The surface this nanobody covered on its target, a bacterial SnoaL-like domain protein, was made of several strands, neighbouring loops and one side of a helix.

The target: MTPDDFMRRYEAATNAHDLAGTLELIAEDAVYLFSDRTSHIGKPAIKNALAANFASIRNETYAISGLRWLAASEAVAVCIYEFRWSGEINGEAASGSGRGTSVLRRDDGHWLVAHEHLSSGGLE

The starting nanobody: QVQLVESGGGLVQPGGRLRLSCAASGFTIGDLFIQWYRQSPGTERELVAAIRARSGSTDYGDSVKGRFTISRDNAKTTVYLEMNSLKPEDTATYYCSAAFGIFAYWGRGTQVTVSS

Backbone model:
Amino acid sequence: MTPDDFMRRYEAATNAHDLAGTLELIAEDAVYLFSDRTSHIGKPAIKNALAANFASIRNETYAISGLRWLAASEAVAVCIYEFRWSGEINGEAASGSGRGTSVLRRDDGHWLVAHEHLSSGGLE
Amino acid sequence: QVQLVESGGGLVQPGGRLRLSCAASGFTIGDLFIQWYRQSPGTERELVAAIRARSGSTDYGDSVKGRFTISRDNAKTTVYLEMNSLKPEDTATYYCSAAFGIFAYWGRGTQVTVSS
Repeated sequence: MTPDDFMRRYEAATNAHDLAGTLELIAEDAVYLFSDRTSHIGKPAIKNALAANFASIRNETYAISGLRWLAASEAVAVCIYEFRWSGEINGEAASGSGRGTSVLRRDDGHWLVAHEHLSSGGLE
Repeated sequence: QVQLVESGGGLVQPGGRLRLSCAASGFTIGDLFIQWYRQSPGTERELVAAIRARSGSTDYGDSVKGRFTISRDNAKTTVYLEMNSLKPEDTATYYCSAAFGIFAYWGRGTQVTVSS
């Protein structure tokens, strides 16, 4: 599995609101920084945050675009990207966008997200 | 539809004041994190002010600290930017952003022009 293939898998799990599948792609010691400036340190905290986000929106479409690799090795890969989402919040149509940075680490032959930093960068 | 609408921009003389509003519609989400950004042609977008709605915690860009105040009307989900002692350098399109978790919403912007 390449870092590109990993990011597509991550996108698909997010799109499906597959919490268990998404968590399998995240390192135990990962750090997530969300667009709302909240910090989620470690997989249990990240699980709670992702569960809340998946629960807040129905029929979500989530897509990553403009994926660009800043560094890549056999052990670590770093990318930046834009993301877009749409769906329903409290029965009302909603959509938005942002920018992300992801740091991937290879543990025992498996790529995992070690860090994700999201911000409000919608330039559409 | 969930959206943000900025208003209150316009033309003002140096030393003047304006109040910008950012009105959210379709929002029933809990703790919002609201930011004002500005951008002049040919420049990078600059953070102006931010407020965390639940705690009331605020932050300001260095260039506006002491002159601008961000506040929120929790009952109406409206955020205000009070702009005092306006300078020609404050001329820009001002954008409102609201975030919850990974989700962020942007308004279309409102123009502020400070000119004599």

Residues are numbered sequentially along each chain, without an antibody numbering scheme. Every structure and verdict here was computed, and no affinity was measured.

The binder's CDR3 lay between the target's 34–36 segment and its helix, with CDR1 near target I89 and N90 and CDR2 beside target D36 and R37. Each mutant was built on the best design so far and compared with it.

With A99→G and F103→Y in CDR3, the binder was predicted to bind less readily. A99 had rested on target S35 and D36, and F103 on N53, I57, E60 and W85. The mutant had no reliable pose, so neither the lost methyl nor the added hydroxyl could be singled out.

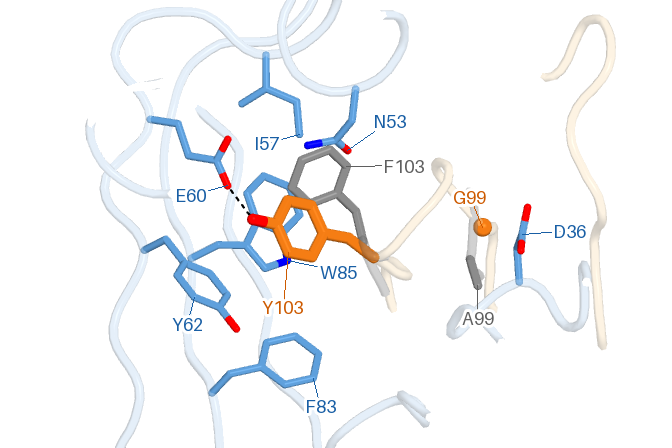
F103→Y and A99→G near target D36, N53, E60 and W85, with old side chains gray, new ones orange and target residues blue, as in all close-ups. Here and below, any dashes link polar atoms that lie close in one sampled model; the discussion ignores those that don't recur across predictions.

T28→I in CDR1 and F100→V in CDR3 seemed to diminish predicted affinity sharply. Isoleucine lacks the hydroxyl of T28, which had hydrogen-bonded to target N90, and valine is much smaller than F100, which had grazed D36, N53 and S56. The model could not place this mutant confidently.

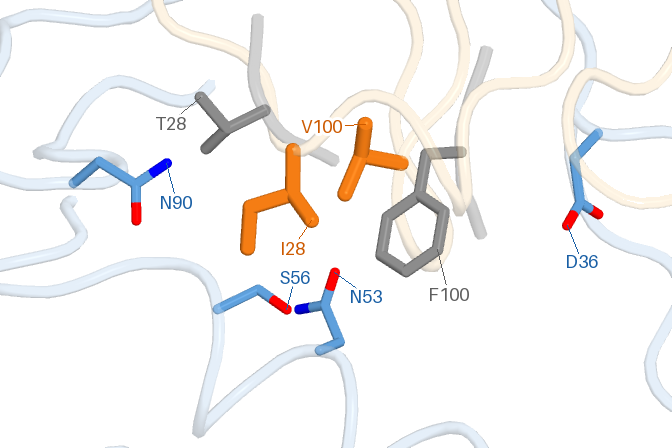
F100→V and T28→I with target D36, N53, S56 and N90.

With D59→E in CDR2 and G101→A in CDR3, computed affinity probably sank below the starting design's. D59 had formed a salt bridge with target R37, and G101 had made backbone hydrogen bonds to S35 and D36. Both changes were small, and with the pose uncertain, the loss went unexplained.

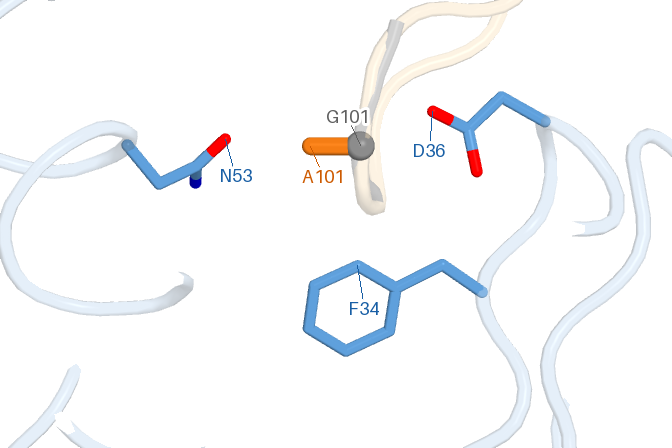
G101→A with target F34, D36 and N53.

The G101→L mutant was predicted to engage the target more strongly than the starting design did. Leucine kept glycine's backbone bonds and added packing against target F34 and the helix residues A49, A52 and N53. Binder I102 also gained contact with N53 and F83, and framework R45 with L123. The greasy side chain apparently filled space that glycine had left empty, and it was carried forward.

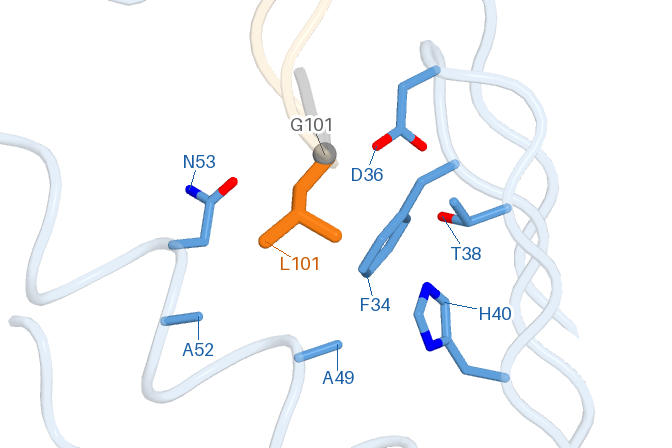
G101→L among target F34, D36, A49, A52 and N53.

With G26→H in CDR1 and A99→N in CDR3, modelled binding weakened. Where glycine had only brushed target E92, histidine packed and hydrogen-bonded there and bonded to N90 too. N99 still rested on S35 and D36, but binder L101 lost a backbone bond to D36 and its contact with A52, while F100 left S56. The gains in CDR1 may not have made up for an unsettled CDR3.

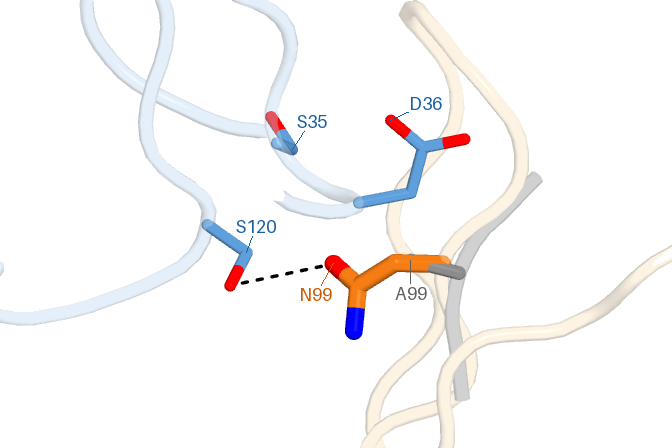
A99→N beside target S35, D36 and S120.

The F103→D mutant performed far worse in the predictions than the best design so far. Aspartate hydrogen-bonded to target N53 and still touched I57 and W85, but it put a negative charge close to E60, where the ring had packed. Repulsion between the two acids was a likely cause.

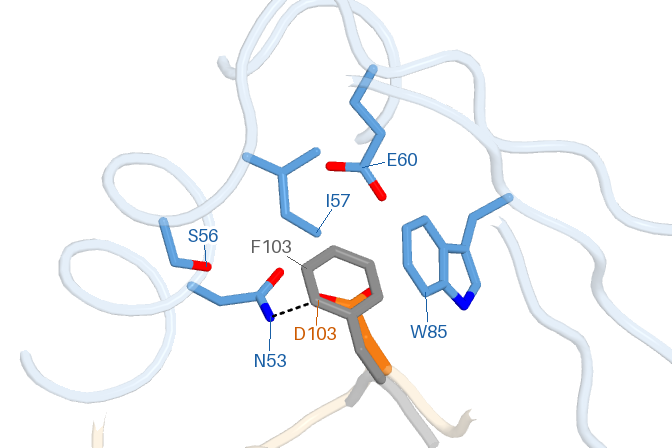
F103→D with target N53, I57, E60 and W85.

Carrying L101→F and Y105→F in CDR3, the binder was expected to bind about as before. F101 kept leucine's contacts and reached target H40, while F105 stayed on W85 and added I89. The extra contacts brought no clear benefit, and neither replacement was kept.

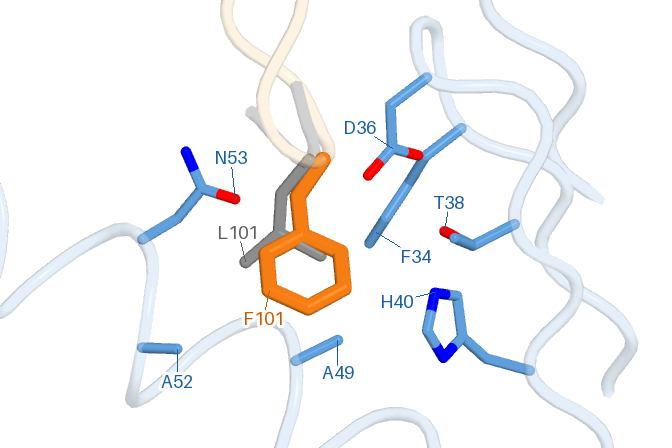
L101→F with target F34, H40, A49, A52 and N53.

I102→W and F103→I seemed to lower computed affinity. Tryptophan kept isoleucine's packing on target F34, N53, F83 and L118 and reached L50 and F54, but the position's backbone bonds to S35 and N53 vanished. I103 no longer touched E60, and binder F100 and L101 each lost a helix contact. The bulky indole may have displaced the loop, though it was never tested alone.

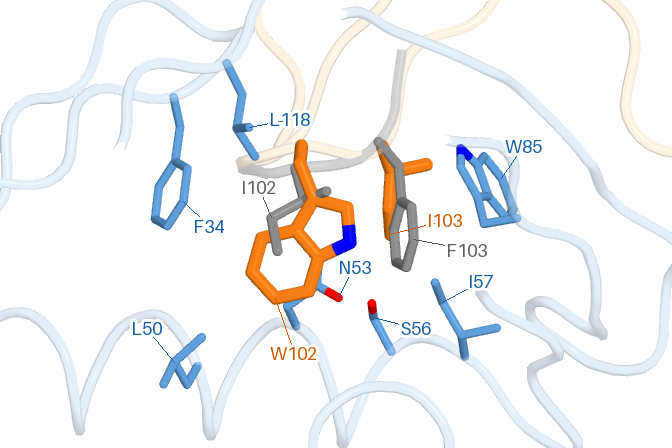
I102→W and F103→I with target F34, L50, N53, W85 and L118.

With L101→I and F103→Y, predicted affinity probably fell below that of the best design so far. I101 had the same partners as leucine, and Y103 kept phenylalanine's packing while adding hydrogen bonds to target N53 and E60. The contacts did not explain the decline.

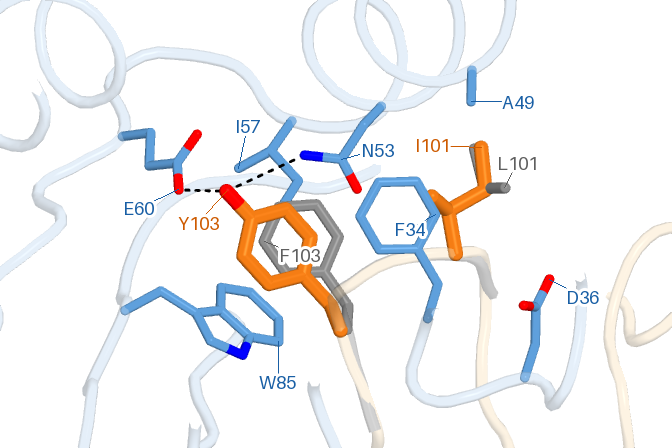
L101→I and F103→Y with target F34, A49, N53, E60 and W85.

The mutant pairing F103→Y with A104→W engaged the target less strongly in the model. Y103 again added a hydrogen bond to target E60, and W104 extended alanine's contact with S120 to S35. Again, more contacts came with a poorer result, for no evident reason.

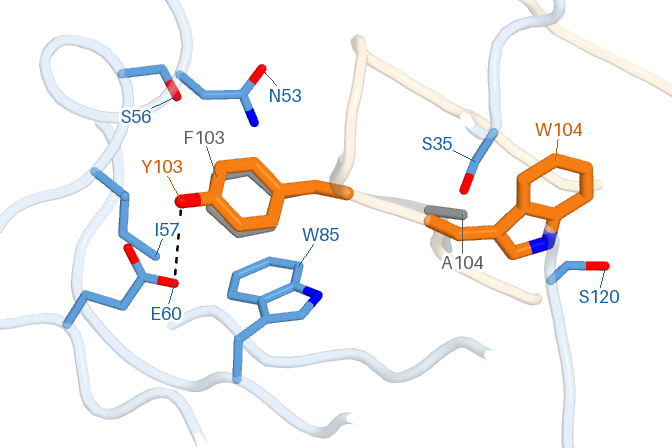
F103→Y and A104→W with target S35, N53, E60, W85 and S120.

With S97→Y at the base of CDR3, predicted binding weakened greatly. Serine had only skimmed target S120, and the tyrosine mutant had no dependable pose. There may have been no room for a ring beneath the loop.

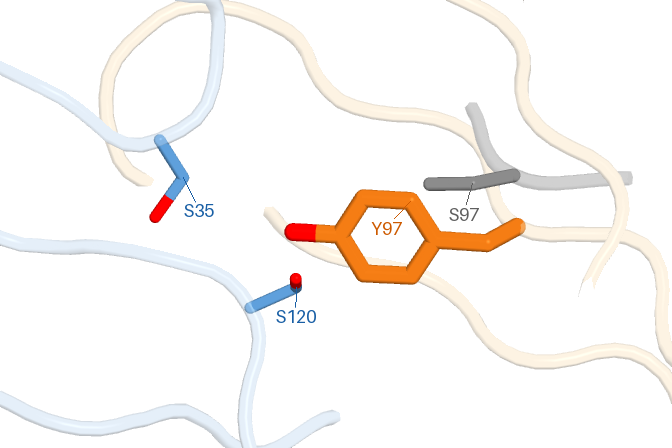
S97→Y near target S35 and S120.

The mutant with A99→V and A104→R fared far worse in the computation than the best design so far. The alanines had sat against target S35 and D36 and against S120, respectively. No trustworthy pose emerged, so crowding by the larger side chains was only a guess.

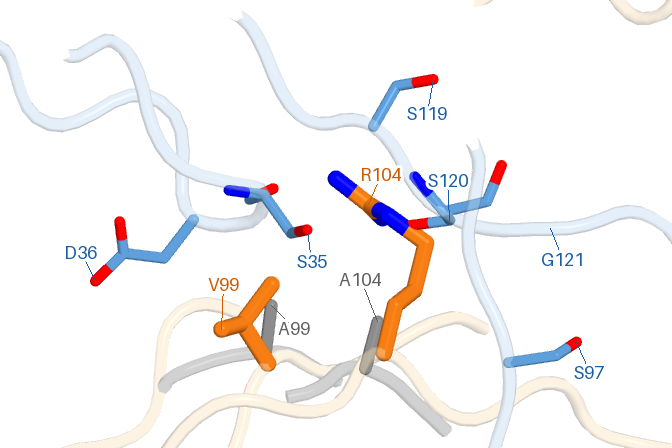
A104→R and A99→V laid onto the earlier design's pose, near target S35, D36 and S120.

Given G26→H and F103→N, the binder was predicted to bind more readily. H26 packed against target E92. N103 traded the ring for hydrogen bonds to N53 and E60 while still touching I57 and W85. Asparagine is about the size of aspartate but is neutral and can donate a hydrogen bond, which plausibly suited E60. Binder D59 lost its salt bridge to R37, and Q1 its bond to E92. Both replacements were kept, with the credit undivided.

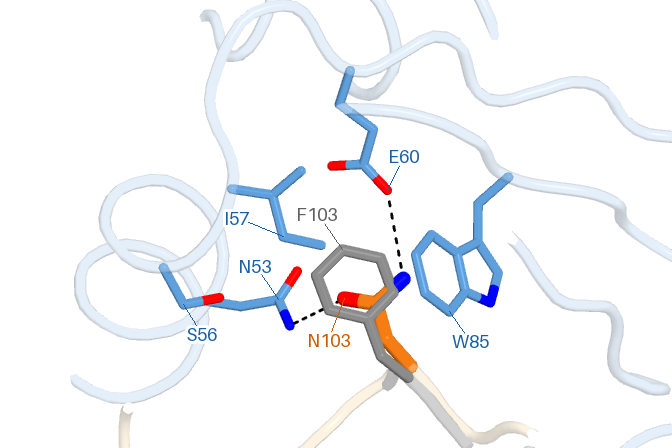
F103→N with target N53, I57, E60 and W85.

R52→Y in CDR2 and F100→T in CDR3 seemed to cut modelled affinity steeply. R52 had hydrogen-bonded to the backbone of target D36, and F100 had by now settled against S56. The mutant's pose was uncertain, and losing either the arginine or the ring could have been responsible.

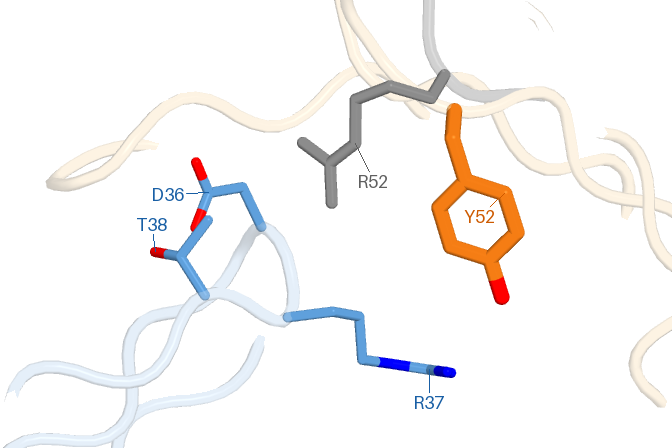
R52→Y laid onto the earlier design's pose, near target D36, R37 and T38.

With F100→Y and Y105→T, computed affinity probably rose above that of the best design so far. Y100 kept a ring on target S56, while T105 gave up tyrosine's packing on W85 and hydrogen-bonded to the backbone of S95. Binder F27 now reached W85, perhaps using the vacated space, and T28 bonded to N90. Framework Q3 took over the A94 contact as V2 let go. The pair was carried forward.

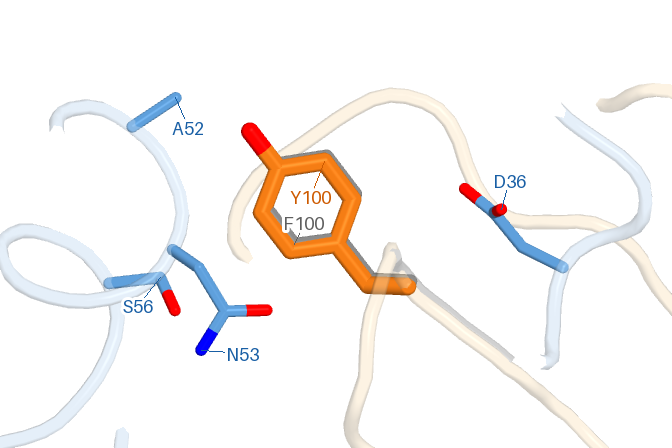
F100→Y with target D36, A52, N53 and S56.

With I29→L and F33→G in CDR1, predicted binding weakened. L29 lost isoleucine's steady contact with target I89, and G33 only grazed D36, where phenylalanine had covered D36 and R37. Binder F27 also left W85 and I89. The binder's first two residues regained contacts, but these apparently did not offset the lost packing.

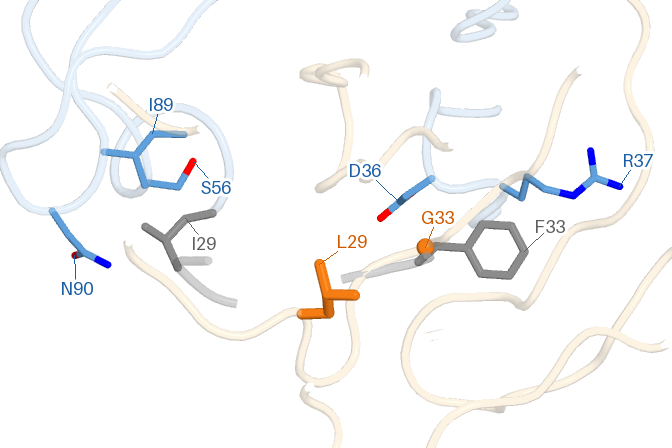
F33→G and I29→L with target D36, R37, I89 and N90.

The best design overall carried G26→H, F100→Y, G101→L, F103→N and Y105→T. It had a confidently modelled interface and was predicted to bind far better than the start.

Its sequence: QVQLVESGGGLVQPGGRLRLSCAASHFTIGDLFIQWYRQSPGTERELVAAIRARSGSTDYGDSVKGRFTISRDNAKTTVYLEMNSLKPEDTATYYCSAAYLINATWGRGTQVTVSS

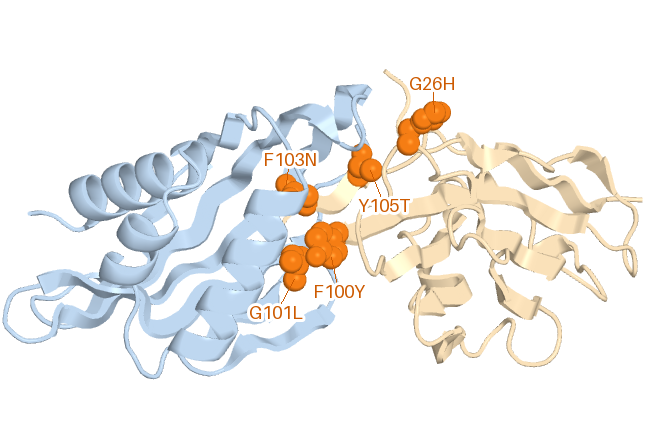
The final complex, with the target pale blue, the binder pale orange and side chains that differ from the start as orange spheres.

The predictions favored a CDR3 that hydrogen-bonded to the backbone at target S35 and D36 and filled the space beside F34. The clearest preference, isolated by a single replacement, was for leucine over glycine at binder position 101, against target F34, A49, A52 and N53. Evidence from paired replacements favored isoleucine at 102 against target F34, F83 and L118, a neutral amide at 103 for target N53 and E60, a ring at 100 on target S56, and threonine at 105 by target S95. Around that core, the best design held target W85 and I89 with its hydrophobic F27 and I29, E92 with H26, and D36 with F33 and R52.

The predictions argued most directly against an acid at binder position 103 and a large ring at 97. Every mutant that replaced binder A99 or A104, or put tyrosine at 103, also lost ground, though always alongside a second change. Extra contacts alone did not ensure better predicted binding, so the safer course appeared to be filling empty space while preserving CDR3's backbone hydrogen bonds.